# Design review: a nanobody against a UspA-family universal stress protein

The binder, a nanobody, covers a mostly helical patch on a nucleotide-binding universal stress protein of the UspA family from Loktanella salsilacus. Nonpolar side chains on this surface lie among polar and charged ones, several of them acidic. All structures and changes in binding described here are computed, and none is confirmed by measurement.

Target sequence: MITKVMVCFDGSDHAVSALLNAADLAQKYQAALDVATVMHIDMNAIAVGGSAVMIPIHEEEAKANAEAILENAAKLVQEAGYAAPSVHVLRGTPAEAILEHAKLTNADMIVAGRRGYGTLRGMLVGSVSQKLIAHATCPVLIT

Starting nanobody: DVQLQASGGGSVQAGGSLRLSCVASQNILGLYIMGWYRQVPGSQRERVALIFRDVKLYAGSVEGRFTISRDNAKNSIYLQMNNLKPEDSAVYYCRAYRWDDYWGQGTQVTVSS

In silico complex, binder last:
């Protein structure tokens, strides 16, 4: 029984398609829709005692960007005539963060776009989507 | 500024068919979520069908009877409505939205028993 559908959203055209499909599926199953995006955090090196140490930079900007992406996703879903989703900002490596969140929240299905903004040119399926297919313990719908 | 012009409405008997058309004044069909909505007096507009790229979605009440399509060369979307029922009677509006929100002026569909 499907009671929670999770969709990965980065704002790309493929992600909008995935979002709309996920919202429609959630409505048909009378399931909750959870929209997640992974923060992109830049790392910078600084010298500490003659060694380089990687530190995060622009974290406040990355959080604000992720929140804006999710706000847009919620608006698109509601303006399409679907119920408001829950939204979550995730941290860490994209595929791993998505998989961990899906397990912690007991998602019954993960929906992802075929490609995202970071997809290498010429690839049919992006690296995040490939990792989800390989490692998810629930159904994955790639659209 | 985008203008949407809906047409193709009319009166039919139950079980009949109609085809609605919506022409956009600019080339936006691949960029915006396009759709058909309908409204009866005293109610809110309700979604009938959406199209975005290769995604087509329908309200449960029309699934299997209505088909949304587009022709990018004519900057147009269509709604083929088959097996019409009296409860399908409404003003039908086309919409384009994503960054901005554009509505057509509507076309009346009346289905008699």
């Amino acid at each position: 029984m499907i009671t929670k559908v999770m969709v990965c959203f980065d704002g790309s055209d493929h992600a909008v398609s995935a979002l709309l499909n996920a919202a429609d599926l959630a409505q048909k199953y009378q399931a909750a829709l959870d929209v997640a995006t992974v923060m992109h955090i830049d790392m910078n090196a600084i010298a500490v005692g003659g060694s380089a140490v990687m530190i995060p930079i622009h974290e406040e900007e990355a959080k604000a960007n992720a929140e804006a992406i999710l706000e847009n996703a919620a608006k698109l879903v509601q303006e399409a005539g679907y119920a408001a989703p829950s939204v979550h900002v995730l941290r860490g490596t994209p595929a791993e963060a998505i998989l961990e969140h899906a397990k912690l929240t007991n998602a019954d299905m993960i929906v992802a776009g075929r490609r995202g903004y970071g997809t290498l040119r010429g690839m049919l399926v992006g690296s995040v989507s490939q990792k989800l297919i390989a490692h998810a313990t629930c159904p994955v719908l790639i659209t | 500024d985008v203008q949407l012009q809906a047409s193709g409405g009319g009166s039919v008997q139950a079980g009949g068919s109609l085809r609605l058309s919506c022409v956009a004044s600019q080339n936006i069909l691949g960029l915006y979520i396009m759709g058909w909505y309908r409204q009866v007096p005293g109610s809110q507009r309700e979604r009938v069908a959406l199209i975005f790229r290769d995604v087509k979605l329908y309200a449960g009440s029309v699934e299997g009877r209505f088909t949304i399509s587009r022709d990018n060369a004519k900057n147009s979307i269509y709604l083929q409505m088959n097996n019409l029922k009296p409860e399908d009677s409404a003003v039908y509006y086309c919409r384009a939205y994503r960054w901005d929100d554009y509505w057509g002026q509507g076309t009346q569909v009346t289905v008699s028993s």

Numbering runs sequentially along each chain, not by an antibody scheme. The patch includes the target's nonpolar Val16, Leu20, Leu76 and Ala80 and its acidic Asp13, Asp24 and Glu79. Each candidate edits the incumbent, the best binder so far.

## 1. Positions 33, 57 and 97

The candidate combines isoleucine 33 to threonine, leucine 57 to aspartate and tyrosine 97 to histidine, one in each CDR loop. Ile33 rests on target Val16 and Leu20, Leu57 on Leu20, Asp24 and Tyr82, and Tyr97 on Leu76, Glu79 and Ala80.

Our model estimates that these edits greatly diminish binding, and it finds no reliable placement for the binder. Lost nonpolar contact and a new negative charge near target Asp24 are plausible causes, but no edit can be singled out.

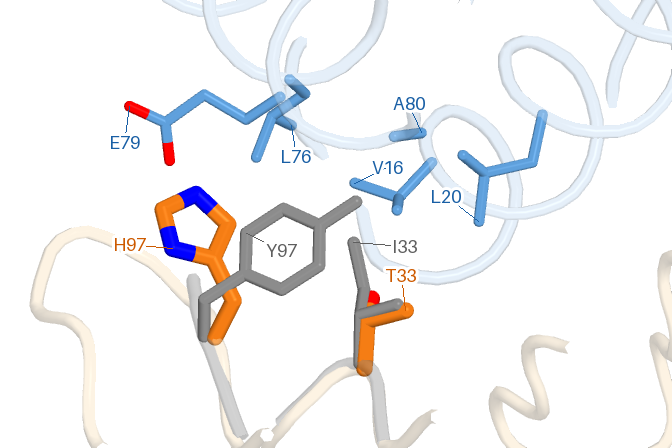
Tyrosine 97 to histidine and isoleucine 33 to threonine on the incumbent's pose, with old side chains gray, new ones orange, and target Val16, Leu20, Leu76, Glu79 and Ala80 blue. Throughout, dashed lines are the polar contacts of just the one model drawn; the description keeps to bonds found in a majority of the models.

## 2. Position 97

The edit is tyrosine 97 to valine, in CDR3. Besides its packing, the tyrosine hydrogen bonds to the backbone of target Ala80.

The prediction flags a possible large affinity loss, with no dependable structure. Valine is probably too short to cover the surface that the ring spans.

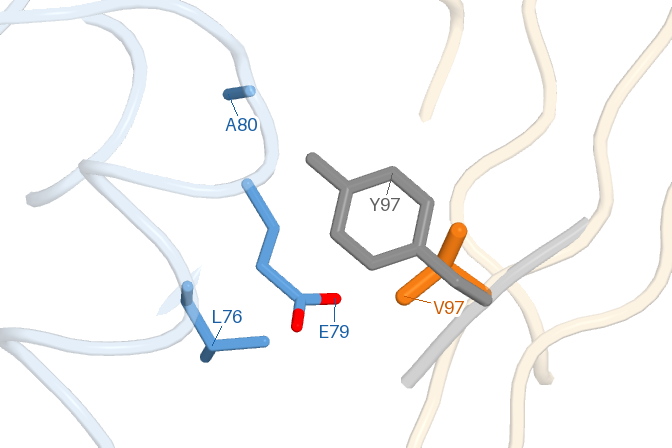
Tyrosine 97 to valine, overlaid on the incumbent beside target Leu76, Glu79 and Ala80.

## 3. Position 52

Phenylalanine 52 to methionine replaces a CDR2 ring that lies against target Val16.

The complex is predicted to hold far less tightly than the incumbent's, and its geometry is uncertain. A flexible chain may substitute poorly for a flat, rigid ring.

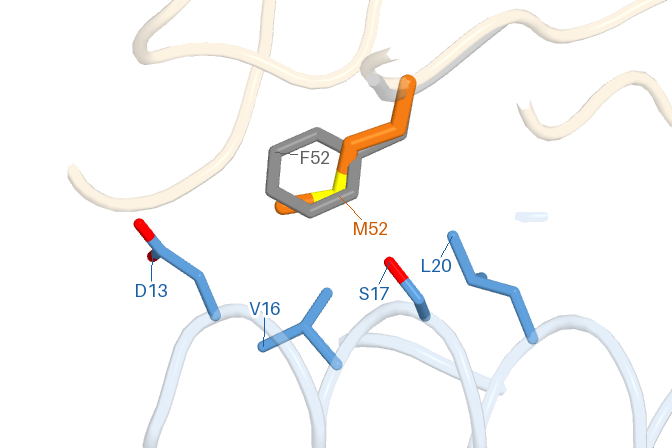
Phenylalanine 52 to methionine, overlaid on the incumbent beside target Asp13, Val16, Ser17 and Leu20.

## 4. Position 55

Valine 55 to leucine lengthens a CDR2 side chain that touches target Ser17 and Asn21.

Relative to the incumbent, the edit greatly weakens the modelled association. No trustworthy pose emerges, so crowding against the target helix is only a possible explanation.

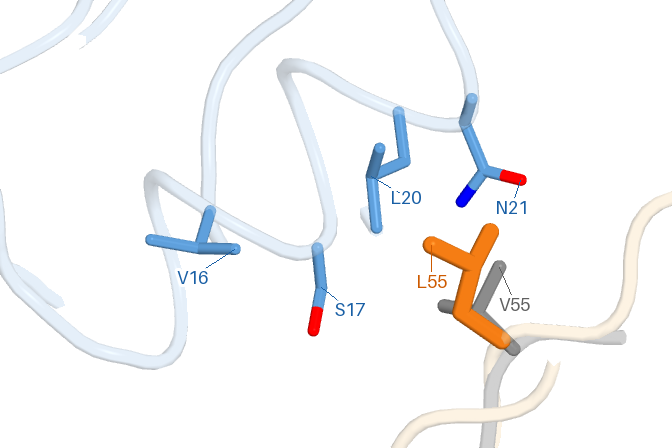
Valine 55 to leucine, overlaid on the incumbent beside target Val16, Ser17, Leu20 and Asn21.

## 5. Position 98

Arginine 98 to leucine changes a CDR3 residue that forms a salt bridge with target Asp13.

The variant is predicted to bind much worse and cannot be placed with confidence. Leucine cannot pair with the aspartate, which likely matters.

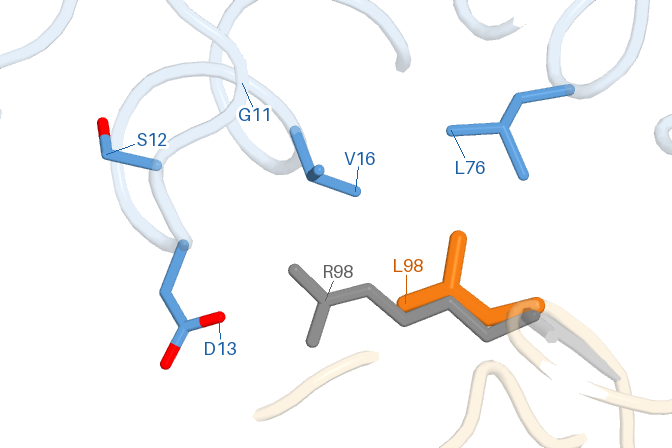
Arginine 98 to leucine, overlaid on the incumbent beside target Gly11, Ser12, Asp13, Val16 and Leu76.

## 6. Positions 55, 58 and 97

The edits are valine 55 to threonine, tyrosine 58 to phenylalanine and tyrosine 97 to phenylalanine. Val55 meets target Ser17 and Asn21, Tyr58 in CDR2 has no consistent partner, and Tyr97 covers target Leu76, Glu79 and Ala80.

Our model estimates that the combination boosts binding, and it becomes the incumbent. Thr55, similar in size to valine, hydrogen bonds to target Asn21, and the Phe58 backbone bonds to target Lys28. Phe97 keeps the ring's packing without the bond to Ala80.

In the binder framework, Tyr37 gains a hydrogen bond to the target's Ala80 backbone and Arg47 to its Gln27, while binder Arg95 loses its salt bridge with target Glu79. Better polar pairing may explain the gain, though the credit belongs to the set.

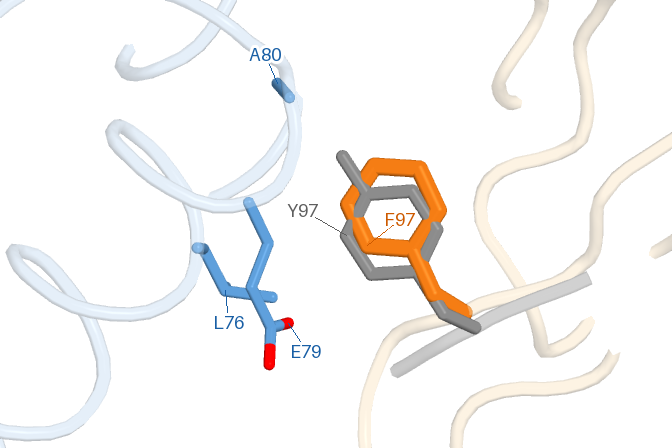
Tyrosine 97 to phenylalanine, with target Leu76, Glu79 and Ala80.

## 7. Position 53

Arginine 53 to histidine alters a CDR2 residue that leans on target Asp13 and forms a salt bridge with it.

The prediction flags a possible affinity gain, and the edit is carried forward. His53 touches Asp13 without the salt bridge. Binder Arg47 gains a hydrogen bond to the target's Gly81 backbone, and binder Arg95 stops packing against Glu79. With binder Arg98 also serving Asp13, a second arginine may be unnecessary.

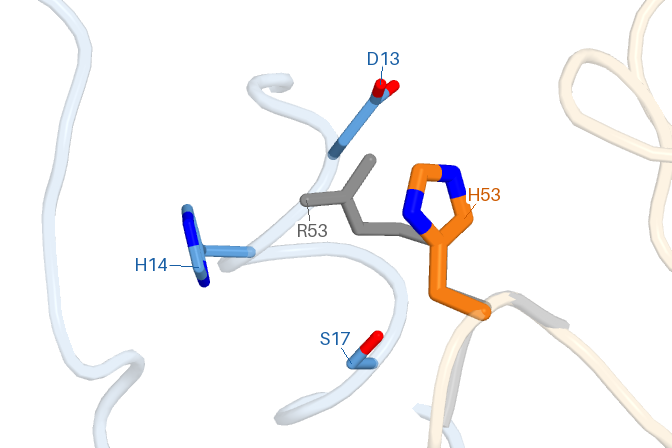
Arginine 53 to histidine, with target Asp13, His14 and Ser17.

## 8. Positions 50, 57 and 58

This CDR2 candidate combines leucine 50 to isoleucine, leucine 57 to arginine and phenylalanine 58 to tryptophan. Leu50 grazes target Ala80 and Tyr82, Leu57 covers target Leu20, Asn21 and Asp24, and the Phe58 backbone bonds to target Lys28.

The complex is computed to be far less tight than the incumbent's. Ile50 meets target Leu20 and Ala80, while Arg57 leaves Leu20, hydrogen bonds to Asn21 and forms a salt bridge with Asp24. Trp58 has no lasting contact.

Binder Arg47 loses its bonds to Gln27 and Gly81, binder Tyr37 switches from the Ala80 backbone to that of Glu79, and binder Arg95 regains its salt bridge. The new charge pairs may come at the cost of the overall fit, though the responsible edit is unknown.

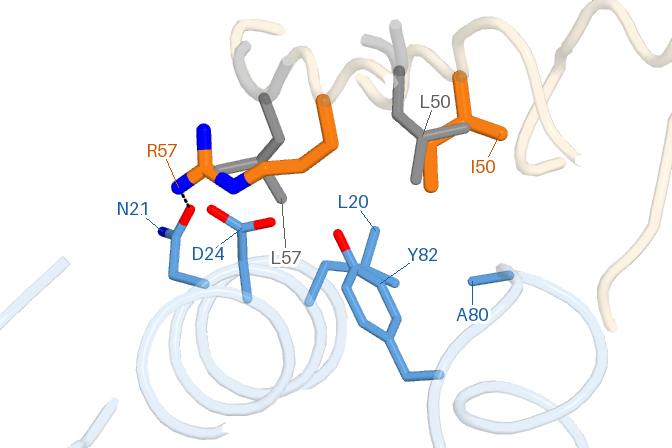
Leucine 57 to arginine and leucine 50 to isoleucine, with target Leu20, Asn21, Asp24, Ala80 and Tyr82.

## 9. Position 99

Tryptophan 99 to histidine changes a CDR3 residue with no persistent target contact.

Relative to the incumbent, the edit strengthens the predicted association, and it is kept. His99 has no persistent partner either, so contacts do not explain the gain.

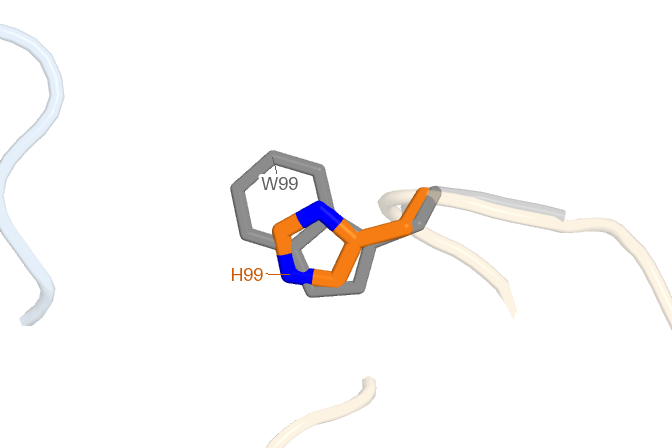
Tryptophan 99 to histidine, with no target residue near enough to draw.

## 10. Position 98

The edit is arginine 98 to threonine. The arginine now pairs with target Asp13, hydrogen bonds to the Gly11 backbone and lies against Leu76.

Our model estimates that this sharply diminishes binding, leaving no credible pose. Since polar threonine and nonpolar leucine both fare badly, arginine's reach and charge probably matter.

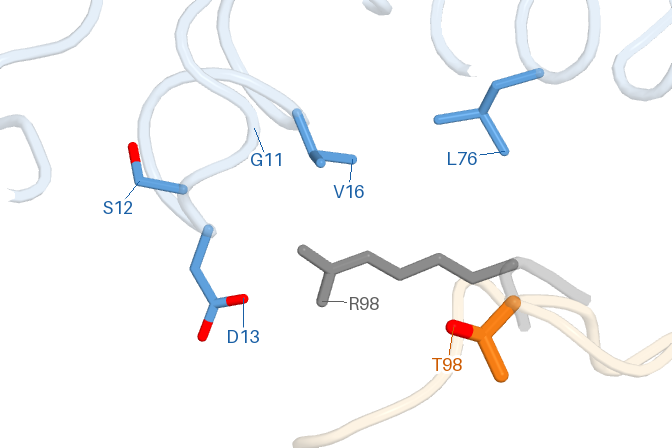
Arginine 98 to threonine, overlaid on the incumbent beside target Gly11, Ser12, Asp13, Val16 and Leu76.

## 11. Position 58

Phenylalanine 58 to tyrosine restores the starting residue where the binder backbone bonds to target Lys28.

The prediction flags a possible affinity loss. Tyr58 lacks that bond and only brushes target Asp24 and Lys28. This isolated reversal suggests that Phe58 contributes to the gain in candidate 6, although why the hydroxyl is unfavorable remains unclear.

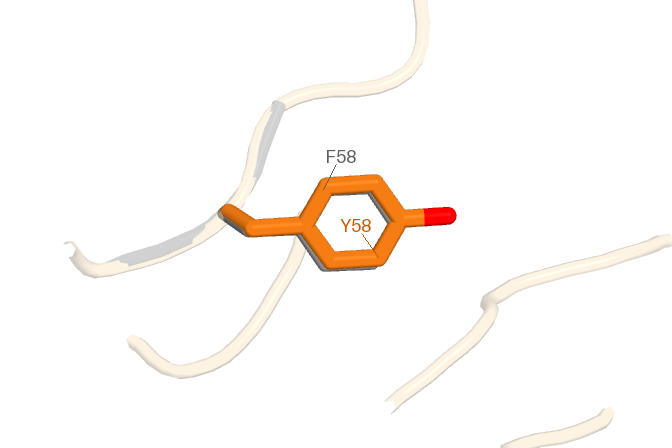
Phenylalanine 58 to tyrosine, with no target residue near enough to draw.

## 12. Position 52

Phenylalanine 52 to alanine removes a ring that now contacts target Asp13 and Val16.

The modelled complex is much less tight than the incumbent's. The Ala52 backbone hydrogen bonds to target Ser17, but the ring's packing is gone. Binder Tyr37, Leu57 and Phe58 also lose contacts with target Ala80, Asn21 and Lys28, respectively, suggesting that bulk here helps seat the wider interface.

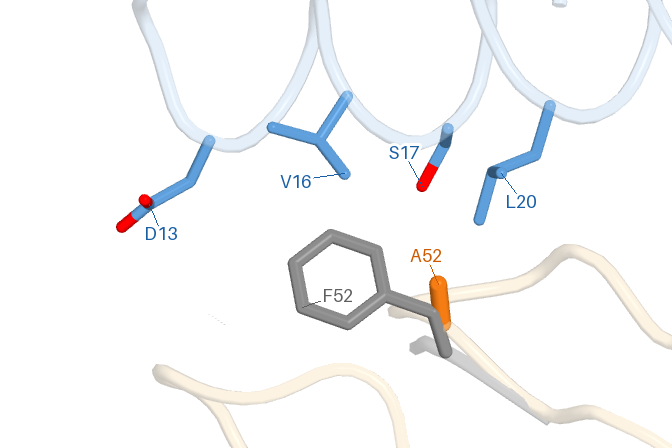
Phenylalanine 52 to alanine, with target Asp13, Val16, Ser17 and Leu20.

## 13. Position 52

Phenylalanine 52 to valine puts a small branched side chain where the ring meets target Asp13 and Val16.

Against the incumbent, the edit weakens the computed association. Val52 touches target Ser17 and bonds to it through the backbone. Binder His53 gains a bond to the target's Asp13 backbone and binder Arg98 reaches Val16, but Thr55 loses its bond to target Asn21. The additions apparently do not make up for the ring.

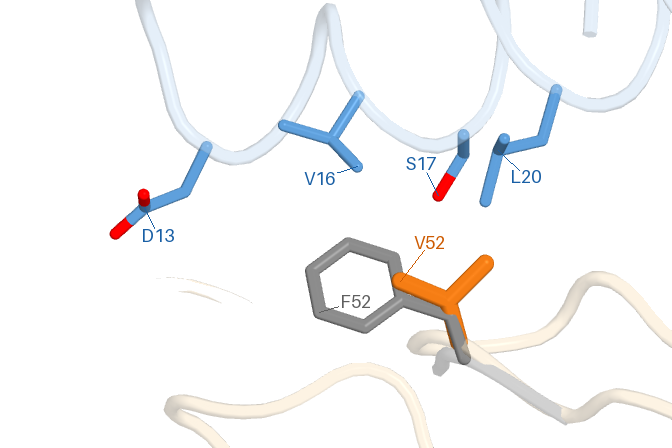
Phenylalanine 52 to valine, with target Asp13, Val16, Ser17 and Leu20.

## 14. Positions 52, 53 and 55

Phenylalanine 52 to tyrosine comes with two reversions, histidine 53 to arginine and threonine 55 to valine. Phe52 covers target Asp13 and Val16, His53 now only skims Asp13, and Thr55 bonds to target Asn21.

The variant is expected to bind far worse. Tyr52 hydrogen bonds to Asp13 and rests on target Val16 and Leu20, Arg53 recovers its salt bridge, and Val55 touches target Ser17 and Asn21 without a hydrogen bond. Binder Leu57 loses Asn21, and binder Arg98 loses Gly11. Undoing the favorable histidine edit may account for part of the drop, so tyrosine cannot be judged alone.

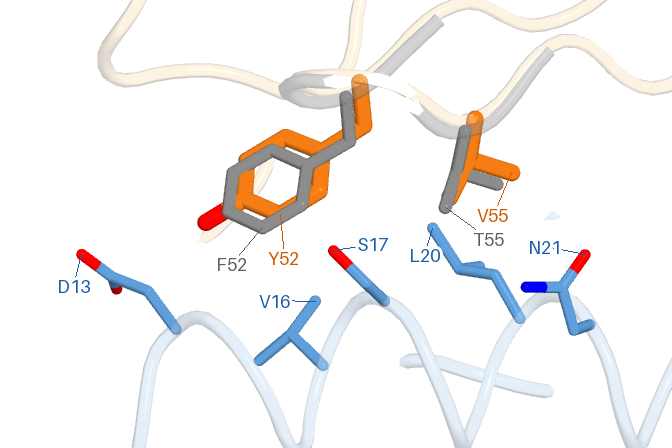
Phenylalanine 52 to tyrosine and threonine 55 to valine, with target Asp13, Val16, Ser17, Leu20 and Asn21.

## 15. Position 52

Phenylalanine 52 to leucine exchanges the ring on target Asp13 and Val16 for an aliphatic group.

Our model estimates that the edit diminishes binding. Leu52 retains only Val16, and binder Arg98 loses target Gly11 and Leu76. Together with the other single edits here, this suggests that nonpolar character is insufficient without the ring's size and shape.

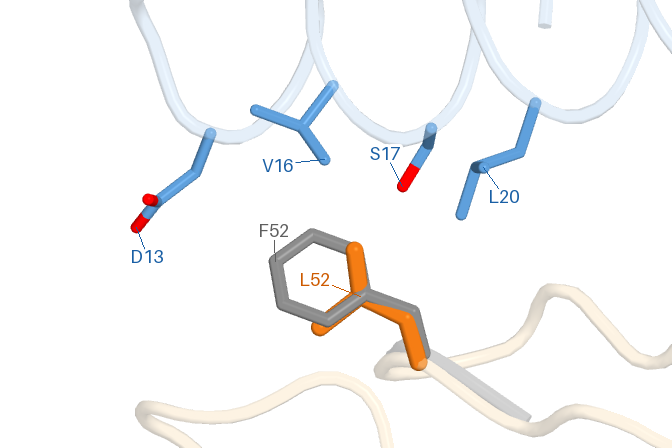
Phenylalanine 52 to leucine, with target Asp13, Val16, Ser17 and Leu20.

## 16. Position 33

Isoleucine 33 to leucine moves the branch point of the CDR1 side chain on target Val16 and Leu20.

The calculation flags a possible affinity loss. Leu33 keeps Leu20 but trades Val16 for target Leu76. Binder Thr55 and Leu57 lose their contacts with Asn21, and binder Arg98 loses Leu76. The altered shape probably disturbs how these residues sit.

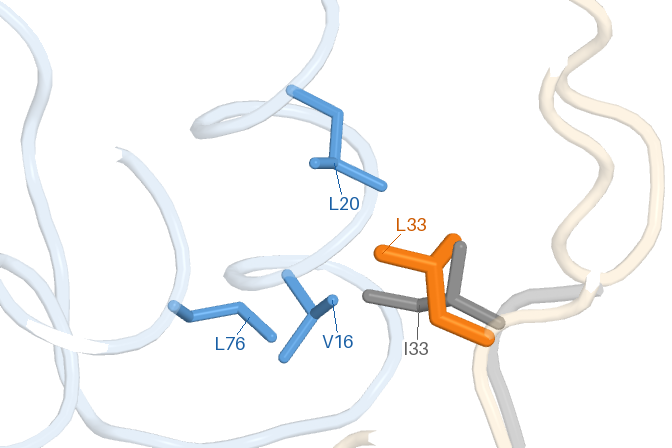
Isoleucine 33 to leucine, with target Val16, Leu20 and Leu76.

## 17. Position 58

Phenylalanine 58 to leucine changes the residue whose backbone bonds to target Lys28.

The complex is predicted to be about as tight as that of the incumbent, which stays. Leu58 lacks the bond and makes only glancing contact with target Asp24, while binder Leu57 loses Asn21. The Lys28 bond therefore seems dispensable, and its loss alone is unlikely to explain the tyrosine result.

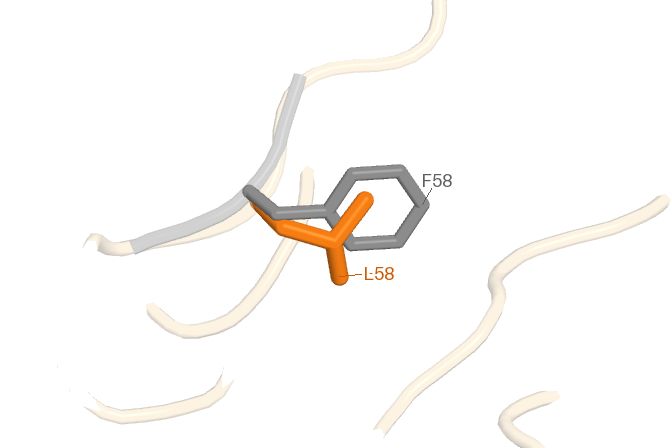
Phenylalanine 58 to leucine, with no target residue near enough to draw.

## What the target wants from a binder

The best design is candidate 9, predicted to bind far better than the start. It carries Thr55, Phe58 and Phe97 from candidate 6, His53 from candidate 7, and His99.

Final nanobody: DVQLQASGGGSVQAGGSLRLSCVASQNILGLYIMGWYRQVPGSQRERVALIFHDTKLFAGSVEGRFTISRDNAKNSIYLQMNNLKPEDSAVYYCRAFRHDDYWGQGTQVTVSS

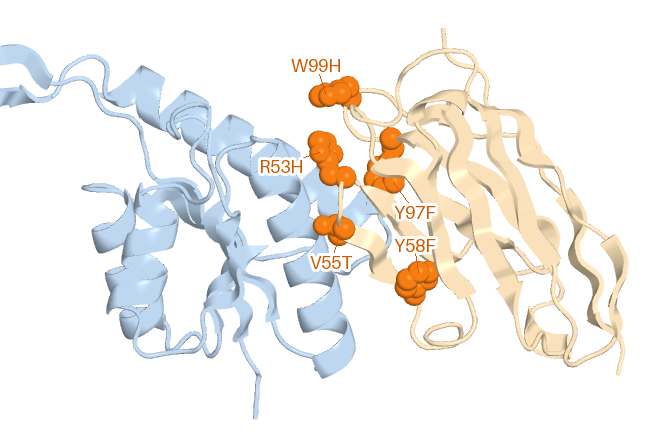
The whole final complex, with the target pale blue, the binder pale orange and side chains that differ from the start as orange spheres.

The predictions favor closely fitted nonpolar side chains over the helices: binder Ile33 on target Val16 and Leu20, Phe52 on Asp13 and Val16, and a ring such as Phe97 on Glu79 and Ala80. Binder Leu57 on target Leu20 also appears worth keeping, although it is edited only in combinations.

Among polar binder residues, they favor Arg98 reaching target Asp13 and Gly11, and compact Thr55 bonding to target Asn21. Framework Tyr37 and Arg47 bond to the target backbone around Ala80, but neither is tested by an edit. Histidine is preferred to the starting residues at binder positions 53 and 99, and position 58 accepts phenylalanine or leucine better than tyrosine.

The predictions argue against replacing Arg98, swapping the rings at 52 or 97 for aliphatic groups, and placing leucine at 33 or 55. They also give no support to adding salt bridges for their own sake, since designs with more charge pairing on this acidic patch can still be predicted to bind worse.